A phenylalanine marks this site, set in a loop just after a valine, an isoleucine and a proline. It belongs to the target, a sensory rhodopsin transducer from Chloroflexota (possibly a single domain of it), and faces a helical minibinder of 68 residues.

Target: MSPDGAAVWFIPDAYLARPAGDDPVYKNHEAICILNTTDADADIRLDLYFADREPVEDVRITVSAKRCVHVRMDDPAQIGGCVIPFDTPYGVRVRSSVPIIVQYSRMYATTHNISLMTTMAHAVD

Starting binder: NENYSEKEIFKAILEAKEKKDIKRLARLAKEAYKNPKYSKKLKKKITYALNEFFYENPQYHAKYQKLQ

Predicted structure:
């Protein structure tokens, strides 16, 4: 049976902007969305790559069988205690124990503008 | 992983941050994020403090994560 998705994905343009104010609704945020259509839990490892420092590797997440989750990158509790630095470009390699499908999104909100960006991650086997 | 109140664990994190005690900082943060007794507001305060620390001291970021 052909797998749904792939075990390795890349997001080369990730960026968590520092919050611009106290607006409770329109806040900068960043999410990695993971779809697991398989019968097994996905044991996921995130590896973060930066221009100016050593990689931060083996950030662990689990996505249960038959679930879709939106992992908030601004919430260390959802990403194995990892603190994503604000205002620092980074890339992400996503490794999974089972095939998954990966989408990336972020929202920038200012007093005058809201920008939402979303893209599928790049899959490699 | 004692019975720290929210005020006590945040103070301990700031002390570890000031001393650049990465092992203690990682242990305290790990406890704060995983223990459901601590509020989302506390976790957000800790995250901002850690973010500022790693902005100023990027050389410790990978070591910190390995201790998580």
């Amino acid at each position: 049976m052909s797998p749904d998705g792939a075990a390795v994905w890349f997001i080369p343009d990730a960026y968590l902007a520092r919050p611009a104010g106290d607006d409770p609704v329109y806040k900068n945020h960043e999410a990695i969305c993971i779809l697991n259509t398989t019968d097994a839990d996905a044991d996921i490892r995130l590896d973060l790559y930066f221009a100016d420092r050593e990689p931060v590797e083996d950030v662990r997440i689990t996505v249960s069988a038959k679930r879709c989750v939106h992992v908030r990158m601004d919430d260390p509790a959802q990403i194995g205690g990892c603190v994503i630095p604000f205002d620092t470009p980074y890339g992400v390699r996503v490794r999974s124990s089972v095939p998954i499908i990966v989408q990336y999104s972020r929202m920038y909100a200012t007093t005058h503008n809201i920008s939402l960006m979303t893209t599928m991650a790049h899959a490699v086997d | 992983n004692e019975n720290y109140s929210e005020k006590e664990i945040f103070k301990a994190i700031l002390e570890a941050k000031e001393k650049k005690d990465i092992k203690r900082l990682a242990r305290l943060a790990k406890e704060a994020y995983k223990n459901p007794k601590y509020s989302k507001k506390l976790k957000k305060k800790i995250t901002y403090a850690l973010n500022e620390f790693f902005y100023e001291n990027p050389q410790y970021h990978a070591k910190y994560q390995k201790l998580q």

The structures and outcomes here all come from computer prediction, so treat them as informed estimates and not as measurements.

The phenylalanine is target F86. The binder's third helix lies against it and the preceding V83, I84 and P85, while the fourth reaches target R53, V56 and G80 to C82, and the second touches P76. Substitutions are always in the binder, and each variant is built on and compared with the incumbent, the best design so far.

## Variant 1: N51V+H61F+A62R

Binder N51 hydrogen-bonds to the backbone of target I84 and F86, and packs against P85 and F86. H61 rests on target V56 and P85 and bonds to the V83 backbone, while A62 only grazes E54, P55 and V56.

This variant is predicted to engage the target less strongly than the incumbent. It has no reliable placement, so there are no new contacts to read. Valine and phenylalanine side chains cannot hydrogen-bond, which may matter, but the three substitutions cannot be judged separately.

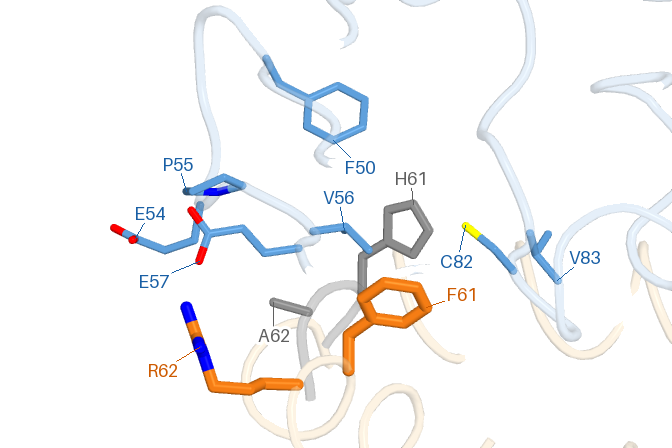
H61F and A62R near target F50, E54, V56 and V83, with old side chains in gray, new ones in orange and target residues in blue. The close-ups each come from a single predicted structure, whose polar contacts are dashed; the text follows the consensus of the predictions, so the two can differ.

## Variant 2: Y33W

Binder Y33, in the second helix, lies against target P76 and A77.

The predicted outcome is a large gain of affinity. W33 keeps those partners and reaches G81. Elsewhere, binder N51 now touches V83, and Y64 hydrogen-bonds to the G81 backbone. The broader indole ring probably covers this patch of small residues more fully. Y33W is carried forward.

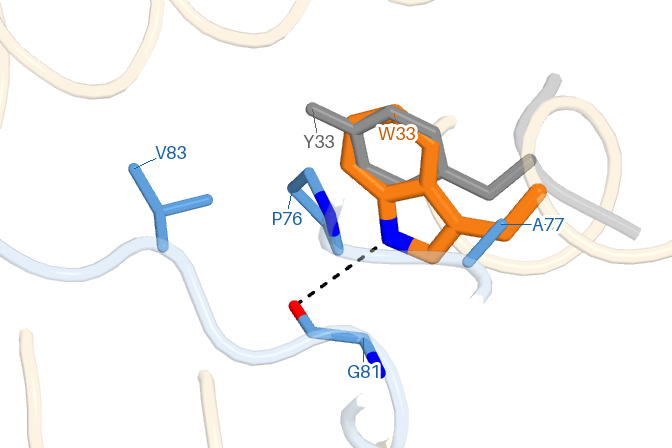
Y33W beside target P76, A77, G81 and V83.

## Variant 3: Y48W+N51F+Q65I

Binder Y48 packs against target P19 and F86, and N51 bonds to the backbone of I84 and F86. Q65 touches V56, V59 and C82 and bonds to the backbone of G80 and C82.

With these changes, modelled binding declines steeply, and no dependable complex emerges. Added bulk near F86 and the removal of polar groups are both plausible causes.

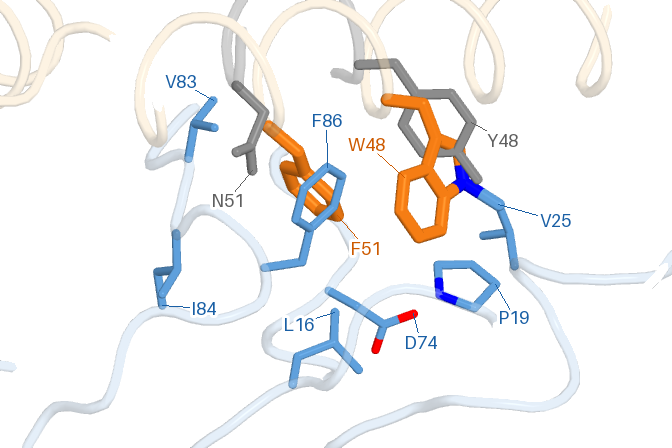
N51F and Y48W near target L16, P19, I84 and F86.

## Variant 4: N51W

Binder N51 sits against target V83, P85 and F86, with hydrogen bonds to the I84 and F86 backbone.

The computed verdict is an impaired binder. W51 reaches target L16, P19 and D74 and retains a bond to I84, but loses the F86 bond and the P85 contact. Binder F54 and H61 pick up contacts with R53, while Q65 lets go of G80. Touching more of the target need not help: the large ring may disturb the fit against the loop backbone.

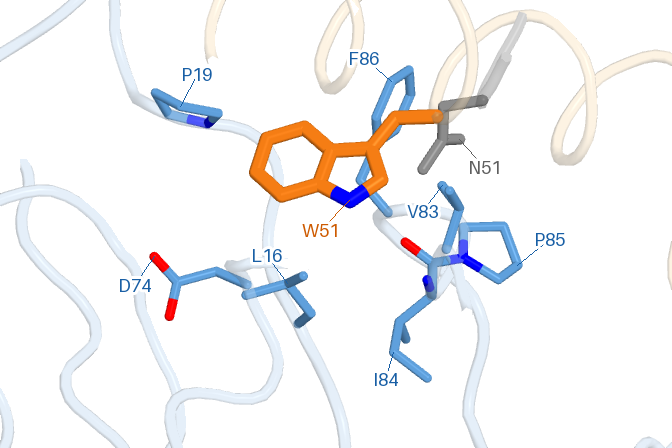
N51W among target L16, P19, D74, I84 and F86.

## Variant 5: P58E+H61I+A62D

Binder P58 leans on target R53, H61 packs against V56 and P85 while bonding to the V83 backbone, and A62 brushes P55 and V56.

Introduced into the incumbent, these substitutions produce a large predicted loss in binding, leaving the binder's position uncertain. The new carboxylates might be repelled by target D52 and E54, and isoleucine cannot make the histidine's hydrogen bond, but neither explanation is tested alone.

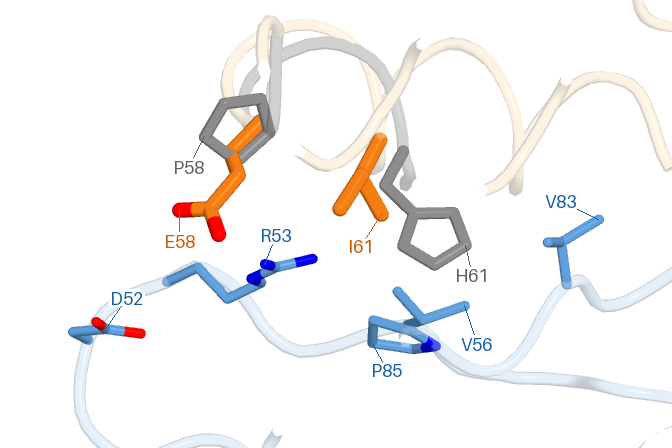
H61I and P58E laid onto the earlier design's pose, near target D52, R53, V56 and P85.

## Variant 6: N51S

The incumbent still has N51, bonded to the backbone of target I84 and F86 and touching V83, P85 and F86.

The serine variant is expected to engage the target far more strongly. S51 bonds to the I84 backbone and packs against F86, and its own backbone bonds to that of F86. Farther along the helix, binder E52 forms a salt bridge with R18, the F54 backbone bonds to R53, and Y55 meets D87.

A smaller polar side chain probably lets the helix settle closer to the loop, which would also fit the poorer showing of tryptophan here. N51S joins Y33W in the incumbent.

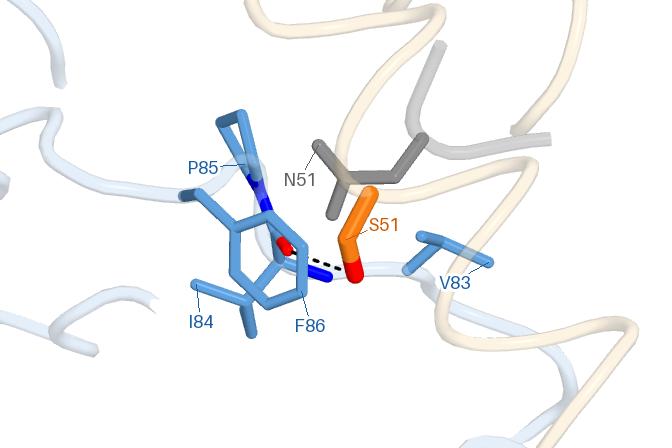
N51S against target V83, I84, P85 and F86.

## Variant 7: Q65Y

Binder Q65 lies on target V56, V59 and C82 and hydrogen-bonds to the G80 and C82 backbone.

Predicted affinity is essentially unchanged. Y65 gives up those bonds but keeps the packing and adds G81. Binder A62 gains a contact with E54, while W33 loses A77 and Y64 loses its bond to G81. Aromatic packing seems to repay the lost bonds and no more, so the incumbent stays.

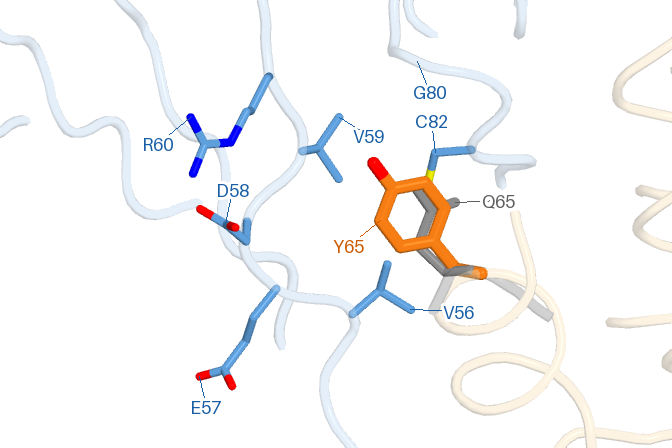
Q65Y near target V56, V59, G80 and C82.

## Variant 8: Y48N

The ring of binder Y48 touches target P19 and F86.

The change leaves modelled binding about where it was. N48 touches only F86, binder K44 gains a salt bridge with D74, and Q65 loses its bond to G80. The ring appears dispensable, or the new ion pair makes up for it. The substitution is not kept.

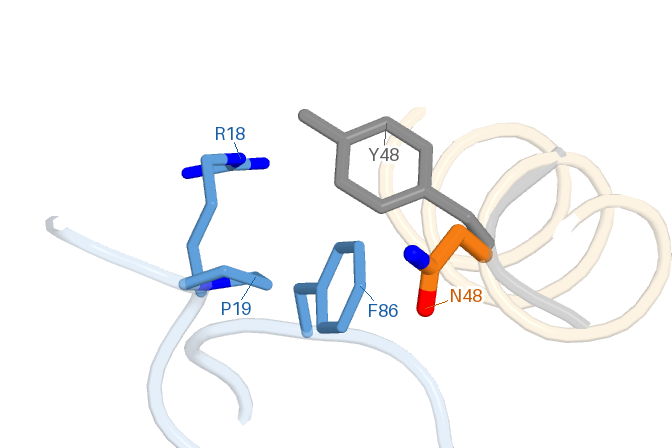
Y48N near target R18, P19 and F86.

## Variant 9: Y48N+H61F+Q65Y

Binder Y48 covers target P19 and F86, and Q65 bonds to the G80 and C82 backbone. In this incumbent, H61 nestles among F50, R53, V56 and P85, hydrogen-bonding to R53 and the V83 backbone.

The prediction is an equivalent binder. F61 keeps the packing and adds C82, but neither it nor Y65 retains the hydrogen bonds, and N48 touches only F86. Binder S51 and F54 both gain contact with P85. Gains and losses may be cancelling, and the incumbent stands.

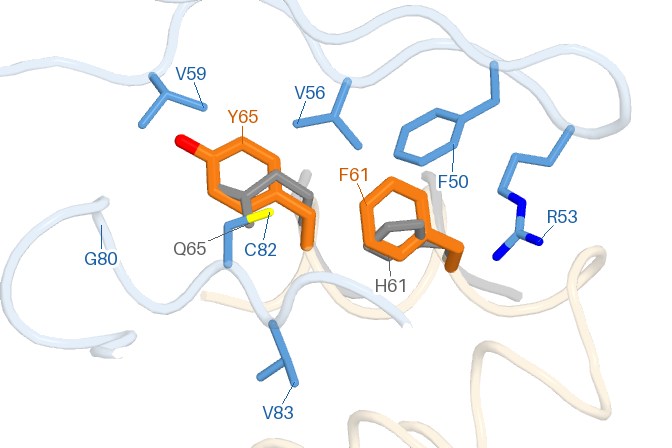
H61F and Q65Y near target F50, R53, V56, V59 and C82.

## Variant 10: I22V+N35D+Y48N

Binder I22, in the second helix, and N35, in a loop, make no lasting contact with the target. Y48 touches P19 and F86.

Together, the substitutions produce no net change in predicted binding. V22 and D35 stay off the interface, N48 again keeps only F86, and W33 slips off A77. This agrees with Y48N alone, and nothing is carried forward.

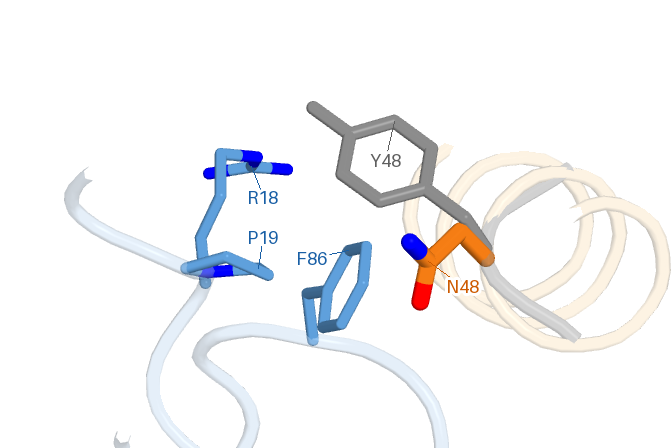
Y48N with target R18, P19 and F86.

## Variant 11: F54M+P58Q+H61M

Binder F54 packs against target V83 and bonds through its backbone to R53. P58 also touches R53, and H61 bonds to R53 and the V83 backbone.

This variant is predicted to hold the target less tightly than the incumbent. The packing at these positions survives, and M54 adds P85, but M61 makes neither of the histidine's bonds. Binder W33 also loses A77, and Y64 its bond to G81. Missing hydrogen bonds or three more flexible side chains could be responsible.

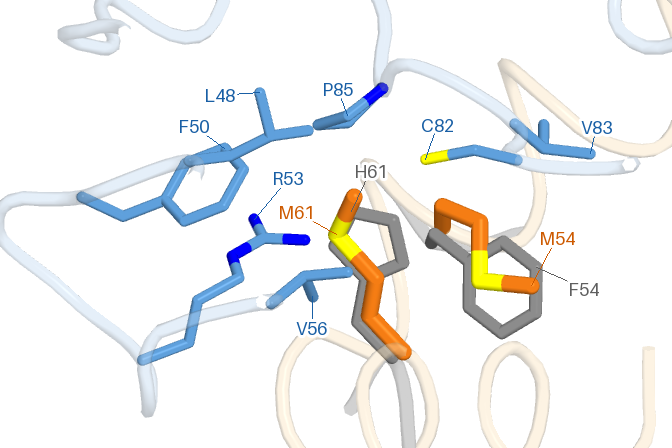
H61M and F54M near target F50, R53, V83 and P85.

## Variant 12: Y48N+K63Y+Q65Y

Binder Y48 touches target P19 and F86, K63 has no stable partner on the target, and Q65 packs against V56, V59 and C82 while bonding to the G80 and C82 backbone.

The predicted outcome is a gain of affinity. N48 touches F86, Y65 spreads over V56, V59, G81 and C82, and Y63 stays clear of the target. Binder S51 gains P85 and A62 gains E54, while W33 loses A77 and Y64 its bond to G81.

The contacts do not explain the gain. Y48N and Q65Y were each neutral alone, so either their pairing or an indirect effect of K63Y may be at work. All three enter the incumbent.

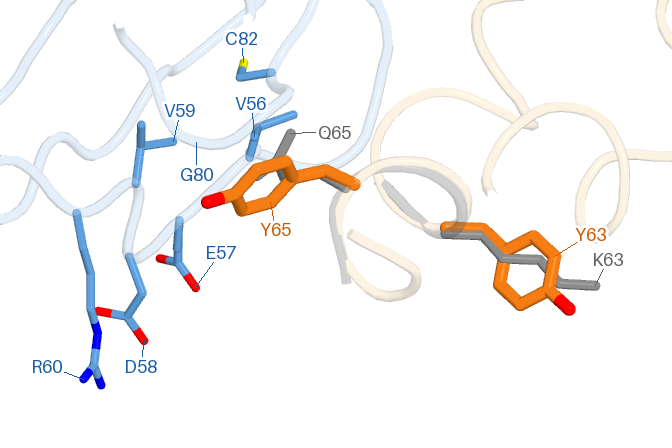
Q65Y and K63Y, with target V56, V59, G80 and C82.

## Variant 13: A62S

Binder A62 now rests against target E54.

Adding a hydroxyl makes no real difference to modelled binding. S62 keeps E54 and bonds to the P55 backbone. Such a bond may merely replace one to water, and alanine stays.

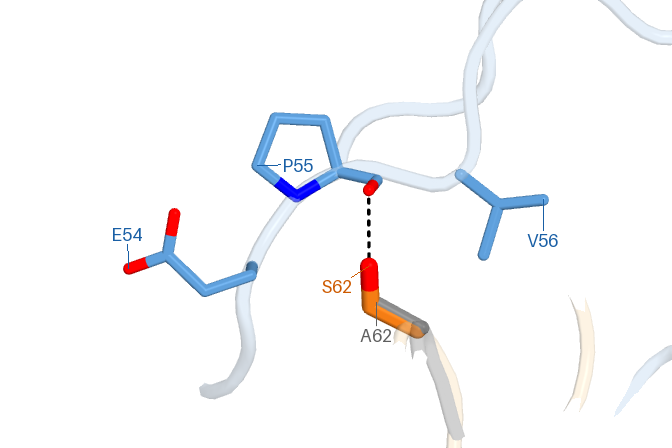
A62S beside target E54, P55 and V56.

## Variant 14: H61F

Binder H61 packs against target F50, R53, V56 and P85 and hydrogen-bonds to R53 and the V83 backbone.

The computed verdict is a weaker binder. F61 keeps the packing and adds C82, but the hydrogen bonds vanish, and binder Y65 loses G81. With the substitution isolated, the likely lesson is that this pocket rewards the imidazole's polar atoms. In variant 9, the accompanying changes may have masked that cost.

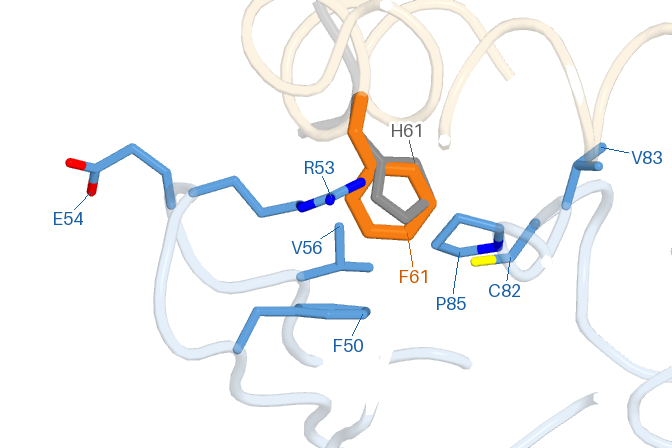
H61F among target F50, R53, V56, V83 and P85.

## Variant 15: S51R+P58K+Y64D

Binder S51 lies against target P85 and F86, bonded to the I84 and F86 backbone. P58 touches R53, and Y64 packs against V83.

In the incumbent, these substitutions cause a severe predicted loss in binding, and no trustworthy arrangement is found. Arginine may be too long for position 51, lysine may repel R53, and aspartate is a poor partner for V83. Their shares of the loss are unknown.

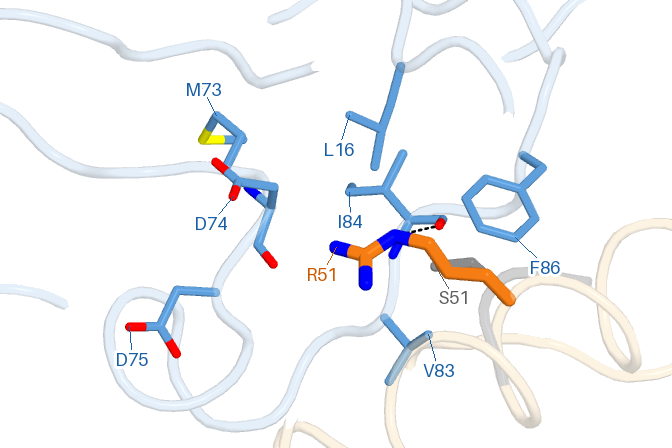
S51R near target L16, D74, I84 and F86.

## Variant 16: P58W

Binder P58, in the fourth helix, touches only target R53.

The tryptophan variant is expected to engage the target much less strongly. W58 contacts F50, R53, V56 and P85 and bonds to the E54 backbone. Binder W33 regains A77 and the Y55 backbone bonds to R53, but H61 loses F50 and its bond to R53, and S51 loses P85. The indole apparently intrudes on the pocket that H61 occupies, and removing the proline may also alter the helix.

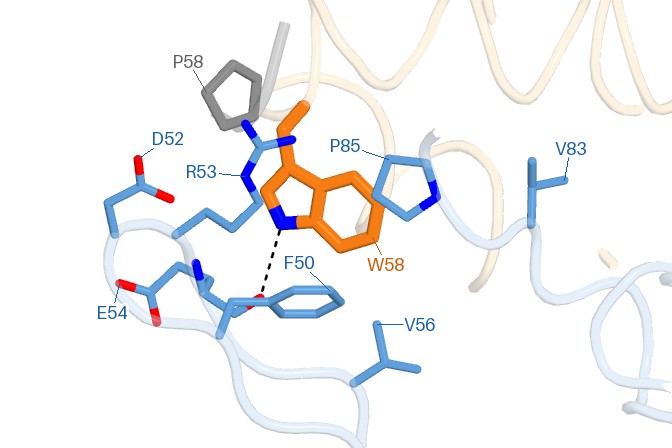
P58W among target F50, R53, E54, V56 and P85.

## Variant 17: K44F+Y55K+H61F

Binder K44 forms a salt bridge with target D74, Y55 rests on D87, and H61 bonds to R53 and the V83 backbone.

With these changes, modelled binding declines. F44 trades the salt bridge for packing against P19, P24 and K27. K55 still touches D87 but brings a positive charge close to R18, and F61 again lacks the hydrogen bonds. H61F alone was already unfavorable, so the other two cannot be assigned a cost.

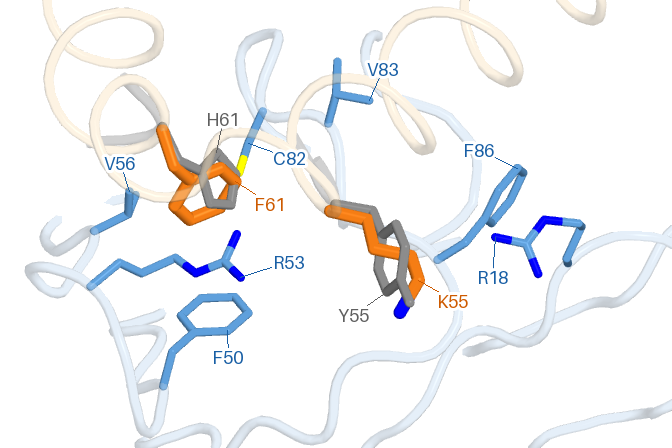
H61F and Y55K near target R18, F50, R53, V83 and F86.

## Variant 18: K7E

Binder K7, in the first helix, has no persistent contact with the target.

The prediction is a binder on a par with the incumbent. E7 makes no steady contact either, so the reversed charge is presumably too remote to matter. Lysine stays.

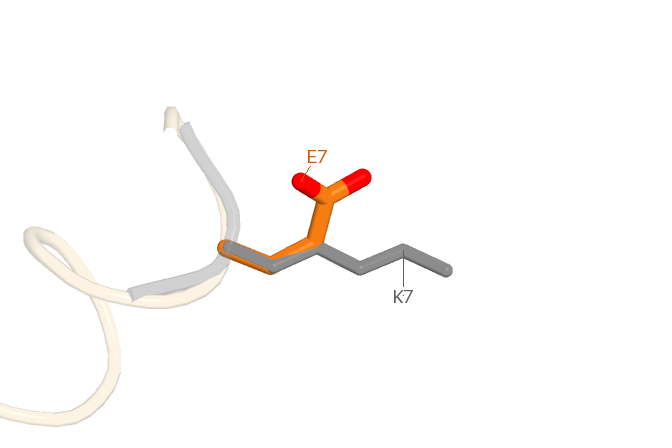
K7E, with no target residue close enough to be drawn.

## Variant 19: N48E+H61R+Y65K

Binder N48 touches target F86, H61 bonds to R53 and the V83 backbone, and Y65 covers V56, V59, G81 and C82.

Introduced together, the substitutions bring a large predicted loss in binding, and the complex cannot be modelled with confidence. Each puts a charge against largely nonpolar surface, and R61 might also repel target R53, though none is isolated.

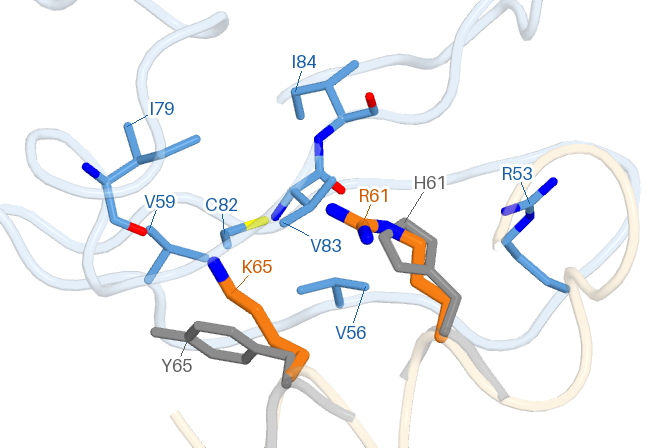
H61R and Y65K laid onto the earlier design's pose, near target R53, V56, V59 and C82.

## What the target wants

The best design overall is variant 12, which carries Y33W+Y48N+N51S+K63Y+Q65Y. It is predicted to bind far better than the starting design, with a confidently modelled interface.

Final binder: NENYSEKEIFKAILEAKEKKDIKRLARLAKEAWKNPKYSKKLKKKITNALSEFFYENPQYHAYYYKLQ

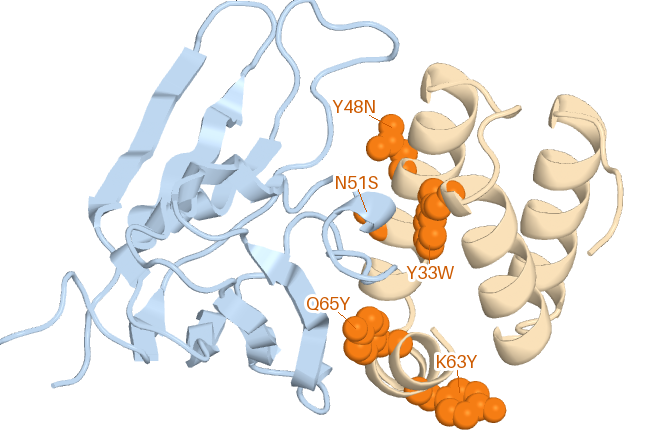
The whole final complex, with the target in pale blue, the binder in pale orange and the side chains that differ from the start as orange spheres.

The predictions favor a small polar side chain at binder position 51, where serine meets the backbone of target I84 and F86, and a broad aromatic at 33, where tryptophan covers P76. These two gave the largest gains. At 61 they favor histidine, which both fills the pocket by target F50, V56 and P85 and hydrogen-bonds to R53 and V83. The neighboring position 58 is best left as the compact proline.

Around this core, binder L50, F54 and Y64 pack against target V83, while K44 and E52 pair with D74 and R18, though none of these is tested alone. There is more latitude at 48 (tyrosine or asparagine), 62 (alanine or serine) and 65 (glutamine or tyrosine), and the combination of N48, Y63 and Y65 is favored as a set.

The predictions argue against bulk at 51 or 58, against a nonpolar replacement for H61 and, more tentatively, against introducing several charges at the interface together. On this target, extra contacts appear to be poor compensation when a side chain crowds its neighbors or gives up the hydrogen bonds made at 51 and 61.